Engineer: The target is a helicase ATP-binding domain-containing protein from Puccinia coronata f. sp. avenae, possibly just one domain of it. Its site combines a strand with nearby helices and loops.

The target sequence is: MGLGKTLTTLALILKTSHQARDFGDSPPPFENTSRCGATLVICPKATLTNWEHEITTHFAKNSIPYSIFYGRGRDRIPKETLKSSMVVLTSYDLIGTSGNPLHTKQNTIESLNMEWYRIVLDEAQ

Our starting minibinder, 67 residues long, is: MKTLRFRFEADGKVVDAEIYPYKENGIPTVIITLTGGKSLIKSALIIILRFKKKLKKVLKYFEKLYQ

The two are predicted to dock like this:
Amino acid sequence: MGLGKTLTTLALILKTSHQARDFGDSPPPFENTSRCGATLVICPKATLTNWEHEITTHFAKNSIPYSIFYGRGRDRIPKETLKSSMVVLTSYDLIGTSGNPLHTKQNTIESLNMEWYRIVLDEAQ
Amino acid sequence: MKTLRFRFEADGKVVDAEIYPYKENGIPTVIITLTGGKSLIKSALIIILRFKKKLKKVLKYFEKLYQ
């Protein structure tokens, strides 16, 4: 196989898109929770642009709809945009701050209160 | 390419994970995929905080098999 880990993972996400959609369309288990059929990709900050580059360079336009949950612009992303994505890219520092009680509340992956179809951990080291 | 499937306990729940070992620029790396379970975010945090060294040992084992 000549594909790297990013391309191989994106191909898996694409191959399973039917199951992801069925998950996202299922009723949520709690009133304050929503299901998200997107695959949440968590990677180091330095590699976020590589994931975006791989999507836009190696796949047909719009074949992998994606969102980037990073930076101050993440506060303006509607939940419906995340739910309609196939891939949501974020970094490890935005998952949640439950281990650091001294920080002010932030808009994090945990604060979205979503059940994700799949989570991919990209450990570069 | 072979993968390893691990079942481990995270936050009181059994979590199924698939580990895909890779080699990029001569550096071993891993992608871990979690599916189908409740509280996947908490499982991800536990893996990041507590299991990183164990996963690197698994990756080194894979490297010996695929030299």
């Amino acid at each position: 196989m000549g594909l790297g880990k990013t391309l191989t993972t994106l191909a898996l996400i694409l191959k399973t898109s039917h199951q992801a959609r069925d998950f996202g369309d299922s009723p949520p288990p709690f009133e304050n929770t929503s299901r998200c059929g997107a695959t949440l990709v968590i990677c180091p900050k330095a590699t976020l642009t590589n994931w975006e580059h791989e999507i836009t360079t190696h796949f047909a336009k719009n074949s992998i709809p994606y969102s980037i949950f990073y930076g101050r612009g993440r506060d303006r992303i509607p939940k419906e945009t995340l739910k309609s994505s196939m891939v949501v890219l974020t970094s490890y520092d935005l998952i949640g701050t439950s281990g650091n009680p001294l920080h002010t509340k932030q808009n994090t992956i945990e604060s979205l209160n979503m059940e994700w179809y799949r989570i991919v951990l990209d450990e570069a080291q | 390419m072979k993968t390893l499937r691990f079942r481990f306990e995270a936050d009181g729940k059994v979590v199924d994970a698939e580990i895909y070992p890779y080699k990029e620029n001569g550096i071993p790396t891993v992608i871990i995929t979690l599916t189908g379970g409740k509280s996947l975010i908490k499982s991800a945090l536990i893996i990041i905080l507590r299991f990183k060294k164990k996963l690197k040992k698994v990756l080194k084992y894979f490297e010996k098999l695929y030299q």

Analyst: All structures and outcomes here are computed predictions, untested by experiment. The binder's third strand pairs backbone to backbone with target I119, L121 and E123. Its second strand reaches target K5, and its first helix covers a largely hydrophobic patch.

Engineer: Each trial swaps binder residues in the template, the best design so far. Trial 1 makes V30→H in the third strand, with I41→Y and I48→M in the first helix. V30 pairs with target E123, I41 touches target I109, E110, W116 and I119, and I48 meets target Y92. Would these swaps hurt binding?

Analyst: Yes, they're predicted to hurt. No reliable pose emerges. Tyrosine may crowd the hydrophobic patch, but any of the swaps could be responsible.

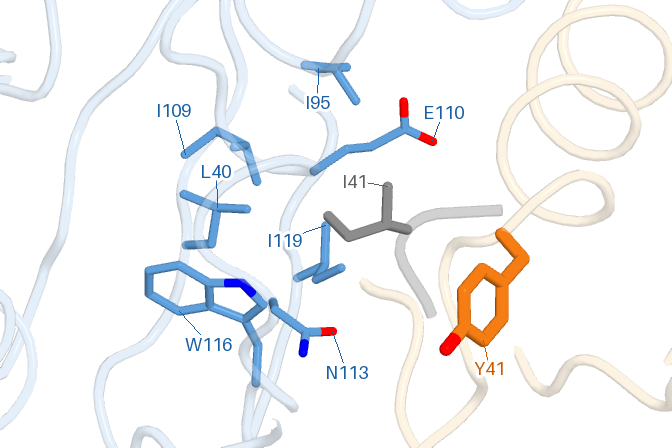
I41→Y is overlaid on the earlier pose, old side chain gray and new orange, with target residues including I109, W116 and I119 in blue. Throughout, dashed lines are the polar contacts of just the one model drawn; the text counts only contacts that most of the models share.

Engineer: Trial 2 is I31→T, in the third strand, where isoleucine rests against target K5 and V120. Which direction does binding move?

Analyst: Downward, in the prediction. The binder's placement becomes uncertain. Threonine is smaller and more polar, so it may give up packing that this template needs.

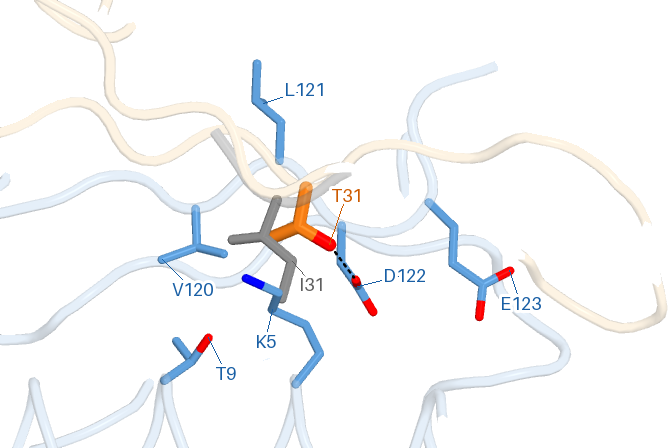
I31→T is shown with target K5, V120 and D122.

Engineer: Trial 3 combines Y20→F in the second strand, V30→M, and K38→I in the loop after the third strand. Only V30 has a steady partner, target E123. Is binding better or worse?

Analyst: Better, as modelled, and this becomes the template. The pose shifts: M30 also pairs with target A124, F20 grazes target T8, and I38 bonds to target W116's backbone while touching I119. Binder K13 gains a salt bridge to target E115, though the first helix loses some packing. Longer backbone pairing may explain the gain.

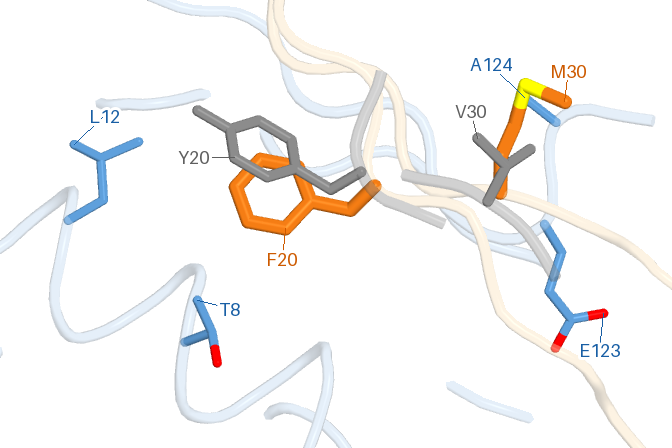
V30→M and Y20→F appear with target T8, L12, E123 and A124.

Engineer: Trial 4 makes K13→H, I32→S and S39→Y. Second-strand K13 holds that salt bridge, third-strand I32 touches target L121 and A124, and loop residue S39 brushes target M114 and E115. Would this weaken binding?

Analyst: Yes, it's predicted to hurt badly. There is no dependable pose to inspect. Losing both a charge pair and a hydrophobic side chain in the paired strand is a plausible cause.

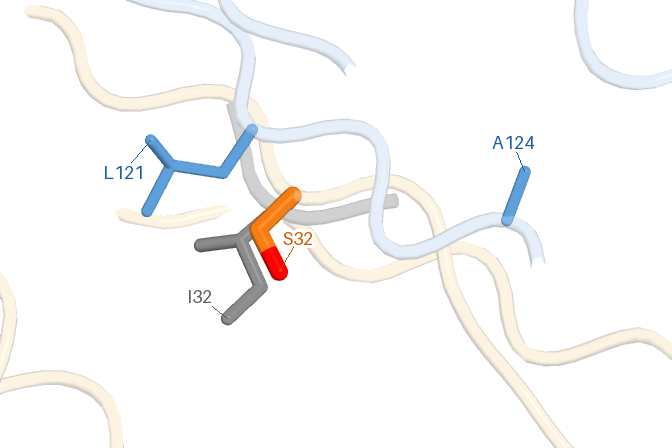
I32→S is shown beside target L121 and A124.

Engineer: Trial 5 is I46→N, at a first-helix position with no lasting target contact. Which way does binding go?

Analyst: Nowhere; predicted binding stays about flat, and the template stays. Asparagine finds no partner either, which probably explains why its polarity is tolerated.

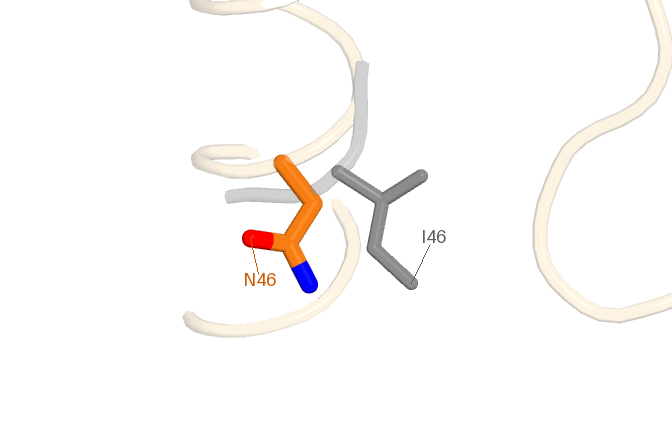
I46→N has no target residue near enough to draw.

Engineer: Trial 6 makes Y22→S, P28→L and I32→V. Second-strand Y22 lies against target K5 and hydrogen-bonds to D122. In the third strand, P28 skims target Q125, and I32 touches L121 and A124. Better or worse than the template?

Analyst: Worse, by prediction. S22 keeps target K5 but loses D122, L28 has no steady contact, and V32 retains only its backbone bond. Binder M30 also unpairs from target A124. The shorter side chains may support the pairing less well.

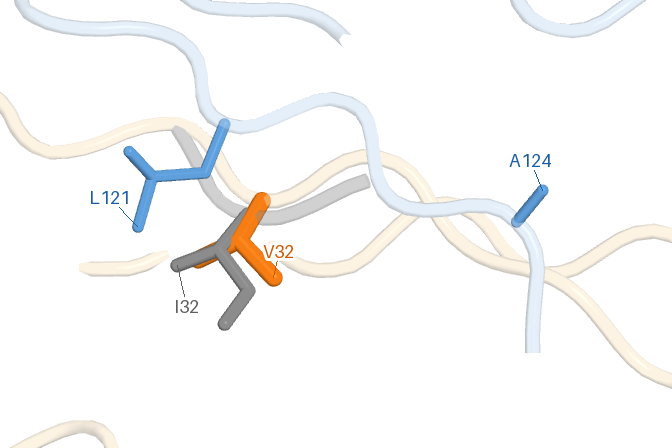
I32→V appears with target L121 and A124.

Engineer: Trial 7 makes T33→V and L34→F in the third strand, plus G37→Y in the loop. T33 touches target R118 and V120, L34 pairs with target I119, and G37 grazes target F23 and E115 through Y117. Would these hurt?

Analyst: Yes, weaker binding is expected. Those contacts persist, and F34 even adds target L121, so the contacts don't explain the decline.

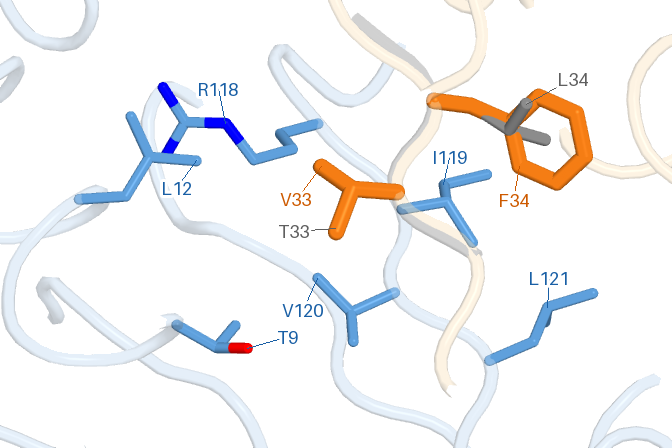
T33→V and L34→F are shown with target R118, I119, V120 and L121.

Engineer: Trial 8 combines T29→F, I32→F and G36→K. Third-strand T29 touches target Q125, I32 meets target L121 and A124, and loop residue G36 bonds to target Y117's backbone. Where does binding move?

Analyst: Sharply downward, in the prediction, with no trustworthy pose. The rings may crowd the paired strands, or the loop may need glycine's backbone freedom.

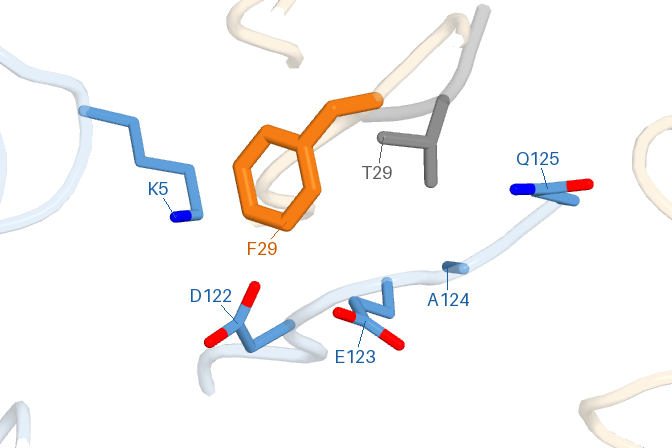
T29→F appears with target E123, A124 and Q125.

Engineer: Trial 9 makes Y22→R, E24→Q and I31→V. Y22 and I31 both contact target K5 and D122, while second-strand E24 sits near the like-charged target E123. Tell me whether binding is better or worse.

Analyst: Worse, as computed, and the pose is unresolved. Arginine near target K5 could introduce repulsion, outweighing any relief from neutralizing E24.

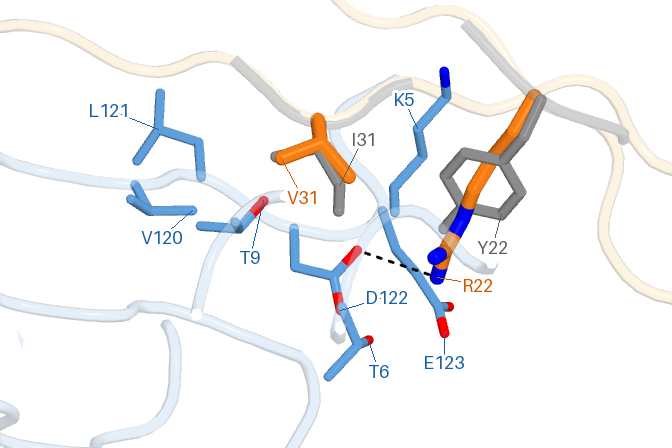
I31→V and Y22→R are shown with target K5, D122 and E123.

Engineer: Trial 10 takes I32→V alone, at the position touching target L121 and A124. Would it hurt how the binder sticks?

Analyst: No, the prediction shows no real effect. Valine keeps both the backbone bond and packing with target L121, so a smaller branched hydrophobe seems sufficient. That points toward the other swaps in trial 6.

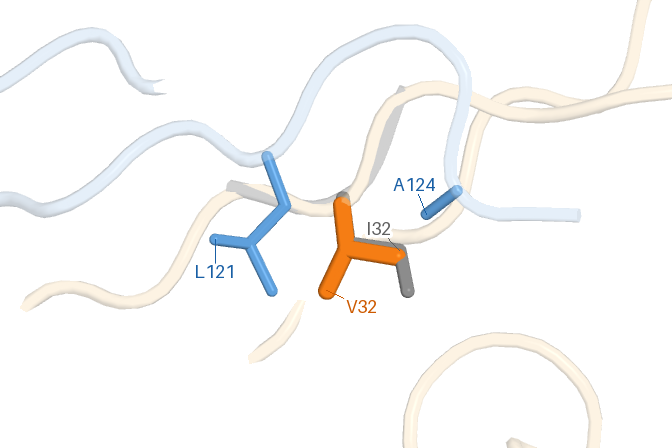
I32→V is drawn beside target L121 and A124.

Engineer: Trial 11 joins I32→V with T29→S and F51→V. T29 rests against target Q125, while F51, in a loop, has no steady partner. Which direction does binding take?

Analyst: It stays roughly level in the model, so the template is unchanged. S29 lightly touches target E123 and A124, V32 holds target L121, and V51 remains unengaged. The preserved pairing probably suffices.

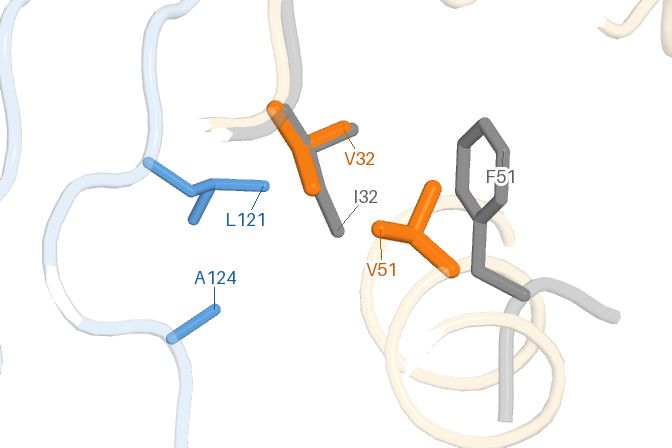
I32→V and F51→V appear with target L121 and A124.

Engineer: Trial 12 makes E24→W, I38→Q and I41→F. E24 is near target E123, I38 contacts target W116 and I119, and I41 touches target E110. Better or worse?

Analyst: Predicted binding is worse, with no clear placement. Polar glutamine may suit target I119 poorly, or the new rings may be too bulky.

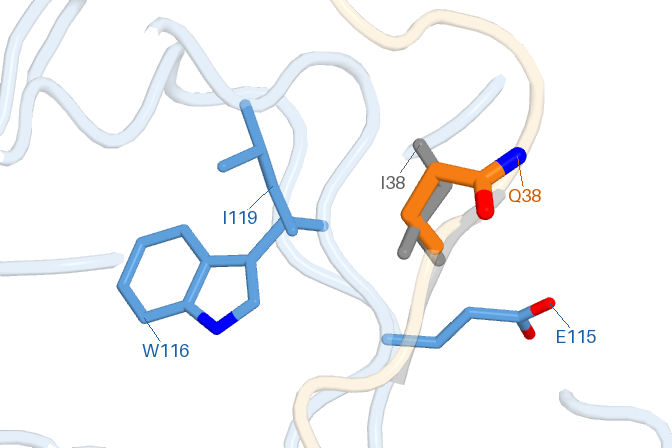
I38→Q is shown with target E115, W116 and I119.

Engineer: Trial 13 makes E24→V, T33→M and I38→F. The old residues sit by target E123, by R118 and V120, and by W116 and I119, respectively. Would this hurt?

Analyst: No, little change is expected, and the swaps aren't kept. V24 removes the like-charge pairing, M33 also reaches target T9 and L12, and F38 preserves the loop contacts. Binder I32 loses its packing against target L121, so gains and losses may cancel.

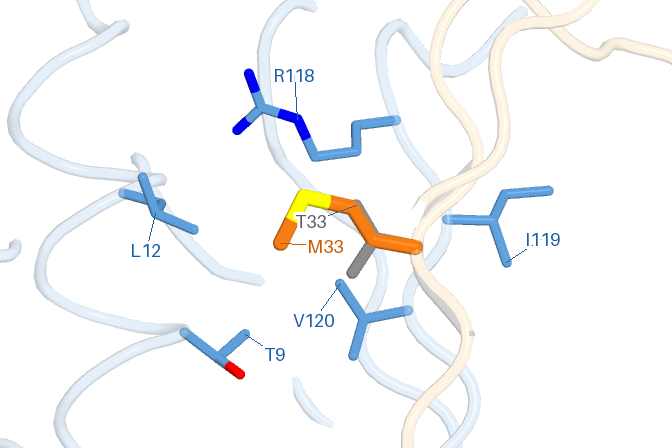
T33→M appears with target T9, L12, R118 and V120.

Engineer: Trial 14 combines E18→L, Y22→W and I27→N. Second-strand E18 has no steady partner, Y22 contacts target K5 and D122, and third-strand I27 brushes target Q125. Which way does binding move?

Analyst: Downward, by prediction. L18 grazes target L12, N27 disengages, and W22 touches target G4 and K5 without bonding to D122. Binder E24 gains a salt bridge to target K5, but M30 unpairs from target A124. The lost hydrogen bonds may matter more.

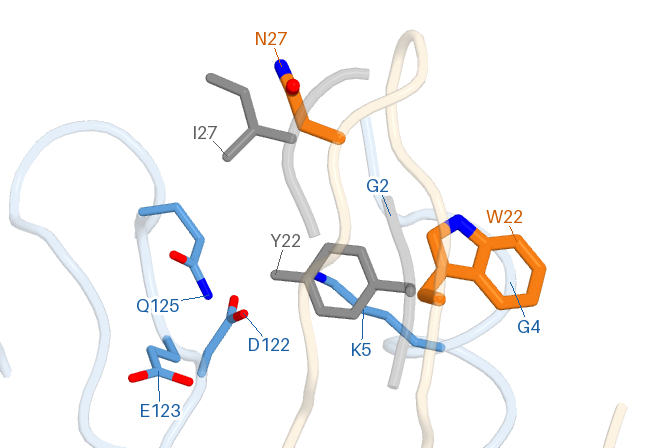
Y22→W and I27→N are shown with target G4, K5, D122 and Q125.

Engineer: Trial 15 is Y22→D alone, replacing that same partner of target K5 and D122. Is it better or worse than the template?

Analyst: Worse, as modelled. Aspartate only skims target G2 and K5. Every variant replacing Y22 has fared worse, suggesting that tyrosine's ring and hydroxyl together suit this spot.

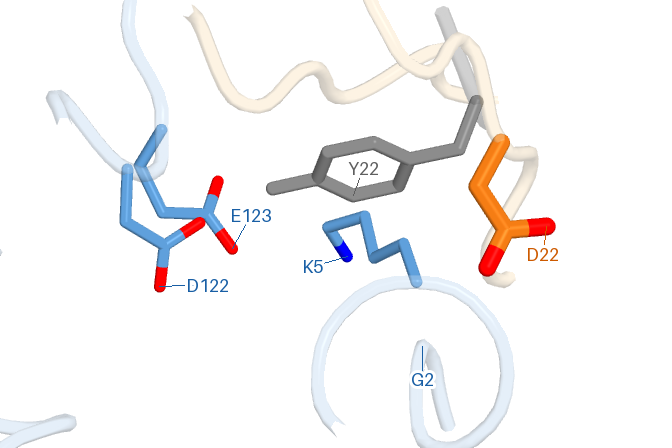
Y22→D appears with target G2, K5 and D122.

Engineer: Trial 16 makes E18→R, I31→T and I38→L. E18 lacks a steady contact, I31 touches target K5 and D122, and I38 meets target W116 and I119. Would these hurt?

Analyst: No, they're actually predicted to help greatly, and this becomes the template. R18 lies against target L12, T31 hydrogen-bonds to target D122 as Y22 releases it, and L38 keeps the bond to target W116. Binder G37 gains a backbone bond to target Y117. Since I31→T alone hurt the starting design, either its value depends on context or the other swaps outweigh it.

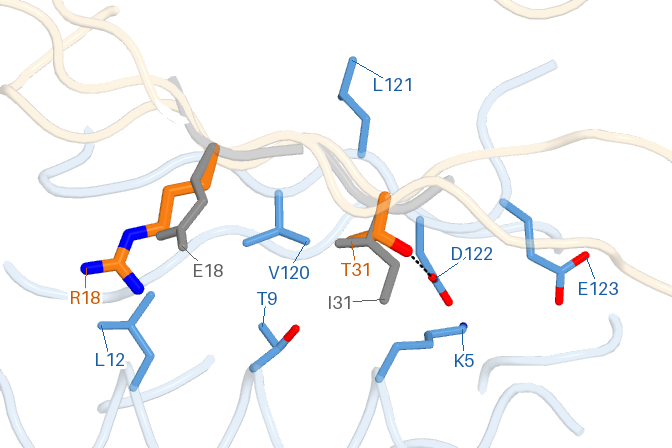
I31→T and E18→R are shown with target K5, L12 and D122.

Engineer: Trial 17 is T29→S, where threonine contacts target Q125. Where does binding go?

Analyst: Nowhere much, in the prediction, so T29 stays. Serine hydrogen-bonds to target Q125, suggesting that threonine's methyl group is dispensable.

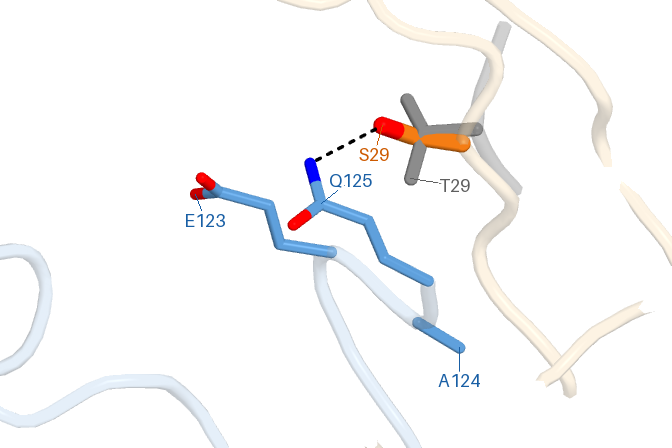
T29→S appears with target E123, A124 and Q125.

Engineer: Trial 18 is I48→K. In this template, that first-helix isoleucine has no lasting target contact. Better or worse?

Analyst: Better, as computed, and it joins the template. Lysine has no steady partner either, but binder F62 in the second helix now meets target Y92. The benefit may be indirect, perhaps through how the helices settle.

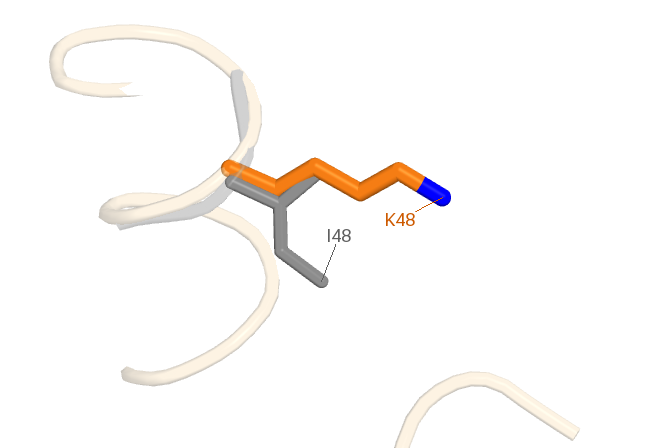
I48→K is shown with no target residue within drawing range.

Engineer: Trial 19 is L38→I, at the loop position bonded to target W116's backbone. Would that hurt?

Analyst: Yes, it's predicted to hurt a great deal. I38 keeps that bond and touches target I119. Binder M30 and I32 gain contacts, while Y22 and T29 lose hydrogen bonds to target E123 and Q125. Branching nearer the backbone may shift the strand, which suggests leucine contributes to trial 16's gain.

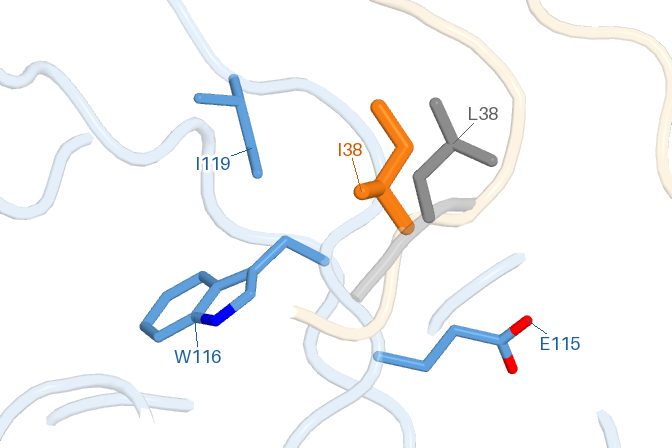
L38→I appears with target E115, W116 and I119.

Engineer: Which design is best overall?

Analyst: The one from trial 18, predicted to bind far better than the start, with a confidently modelled interface. It carries E18→R, Y20→F, V30→M, I31→T, K38→L and I48→K.

Its sequence is: MKTLRFRFEADGKVVDARIFPYKENGIPTMTITLTGGLSLIKSALIIKLRFKKKLKKVLKYFEKLYQ

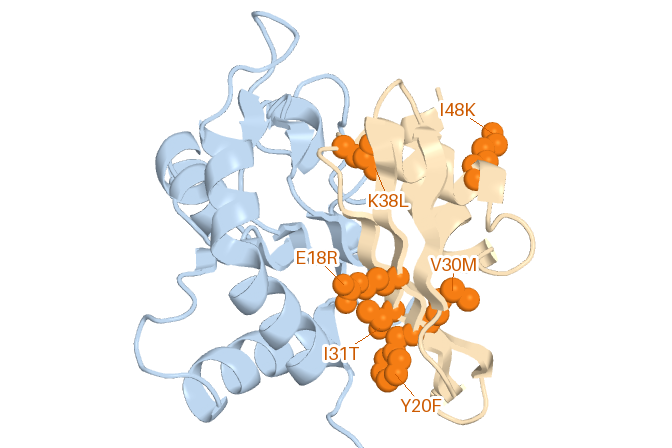
The final complex shows the target in pale blue and the binder in pale orange, with side chains changed from the start as orange spheres.

Engineer: What does this target want from a binder?

Analyst: The predictions favor backbone pairing from binder M30 through L38, along target A124 back to W116. Within that stretch, they favor isoleucine or valine at 32 and leucine at 38, with T31 bonding to target D122 in this setting. Nearby, serine or threonine serves at 29, tyrosine at 22 suits target K5, and K13 complements target E115. Second-helix V58, Y61, F62 and L65 cover the area around target Y92 and I95, and lysine is preferred to isoleucine at 48.

They argue against replacing Y22 or returning L38 to isoleucine. Serine or phenylalanine at 32, glutamine at 38 and replacing the loop glycines also look risky, though those warnings rest on combined swaps.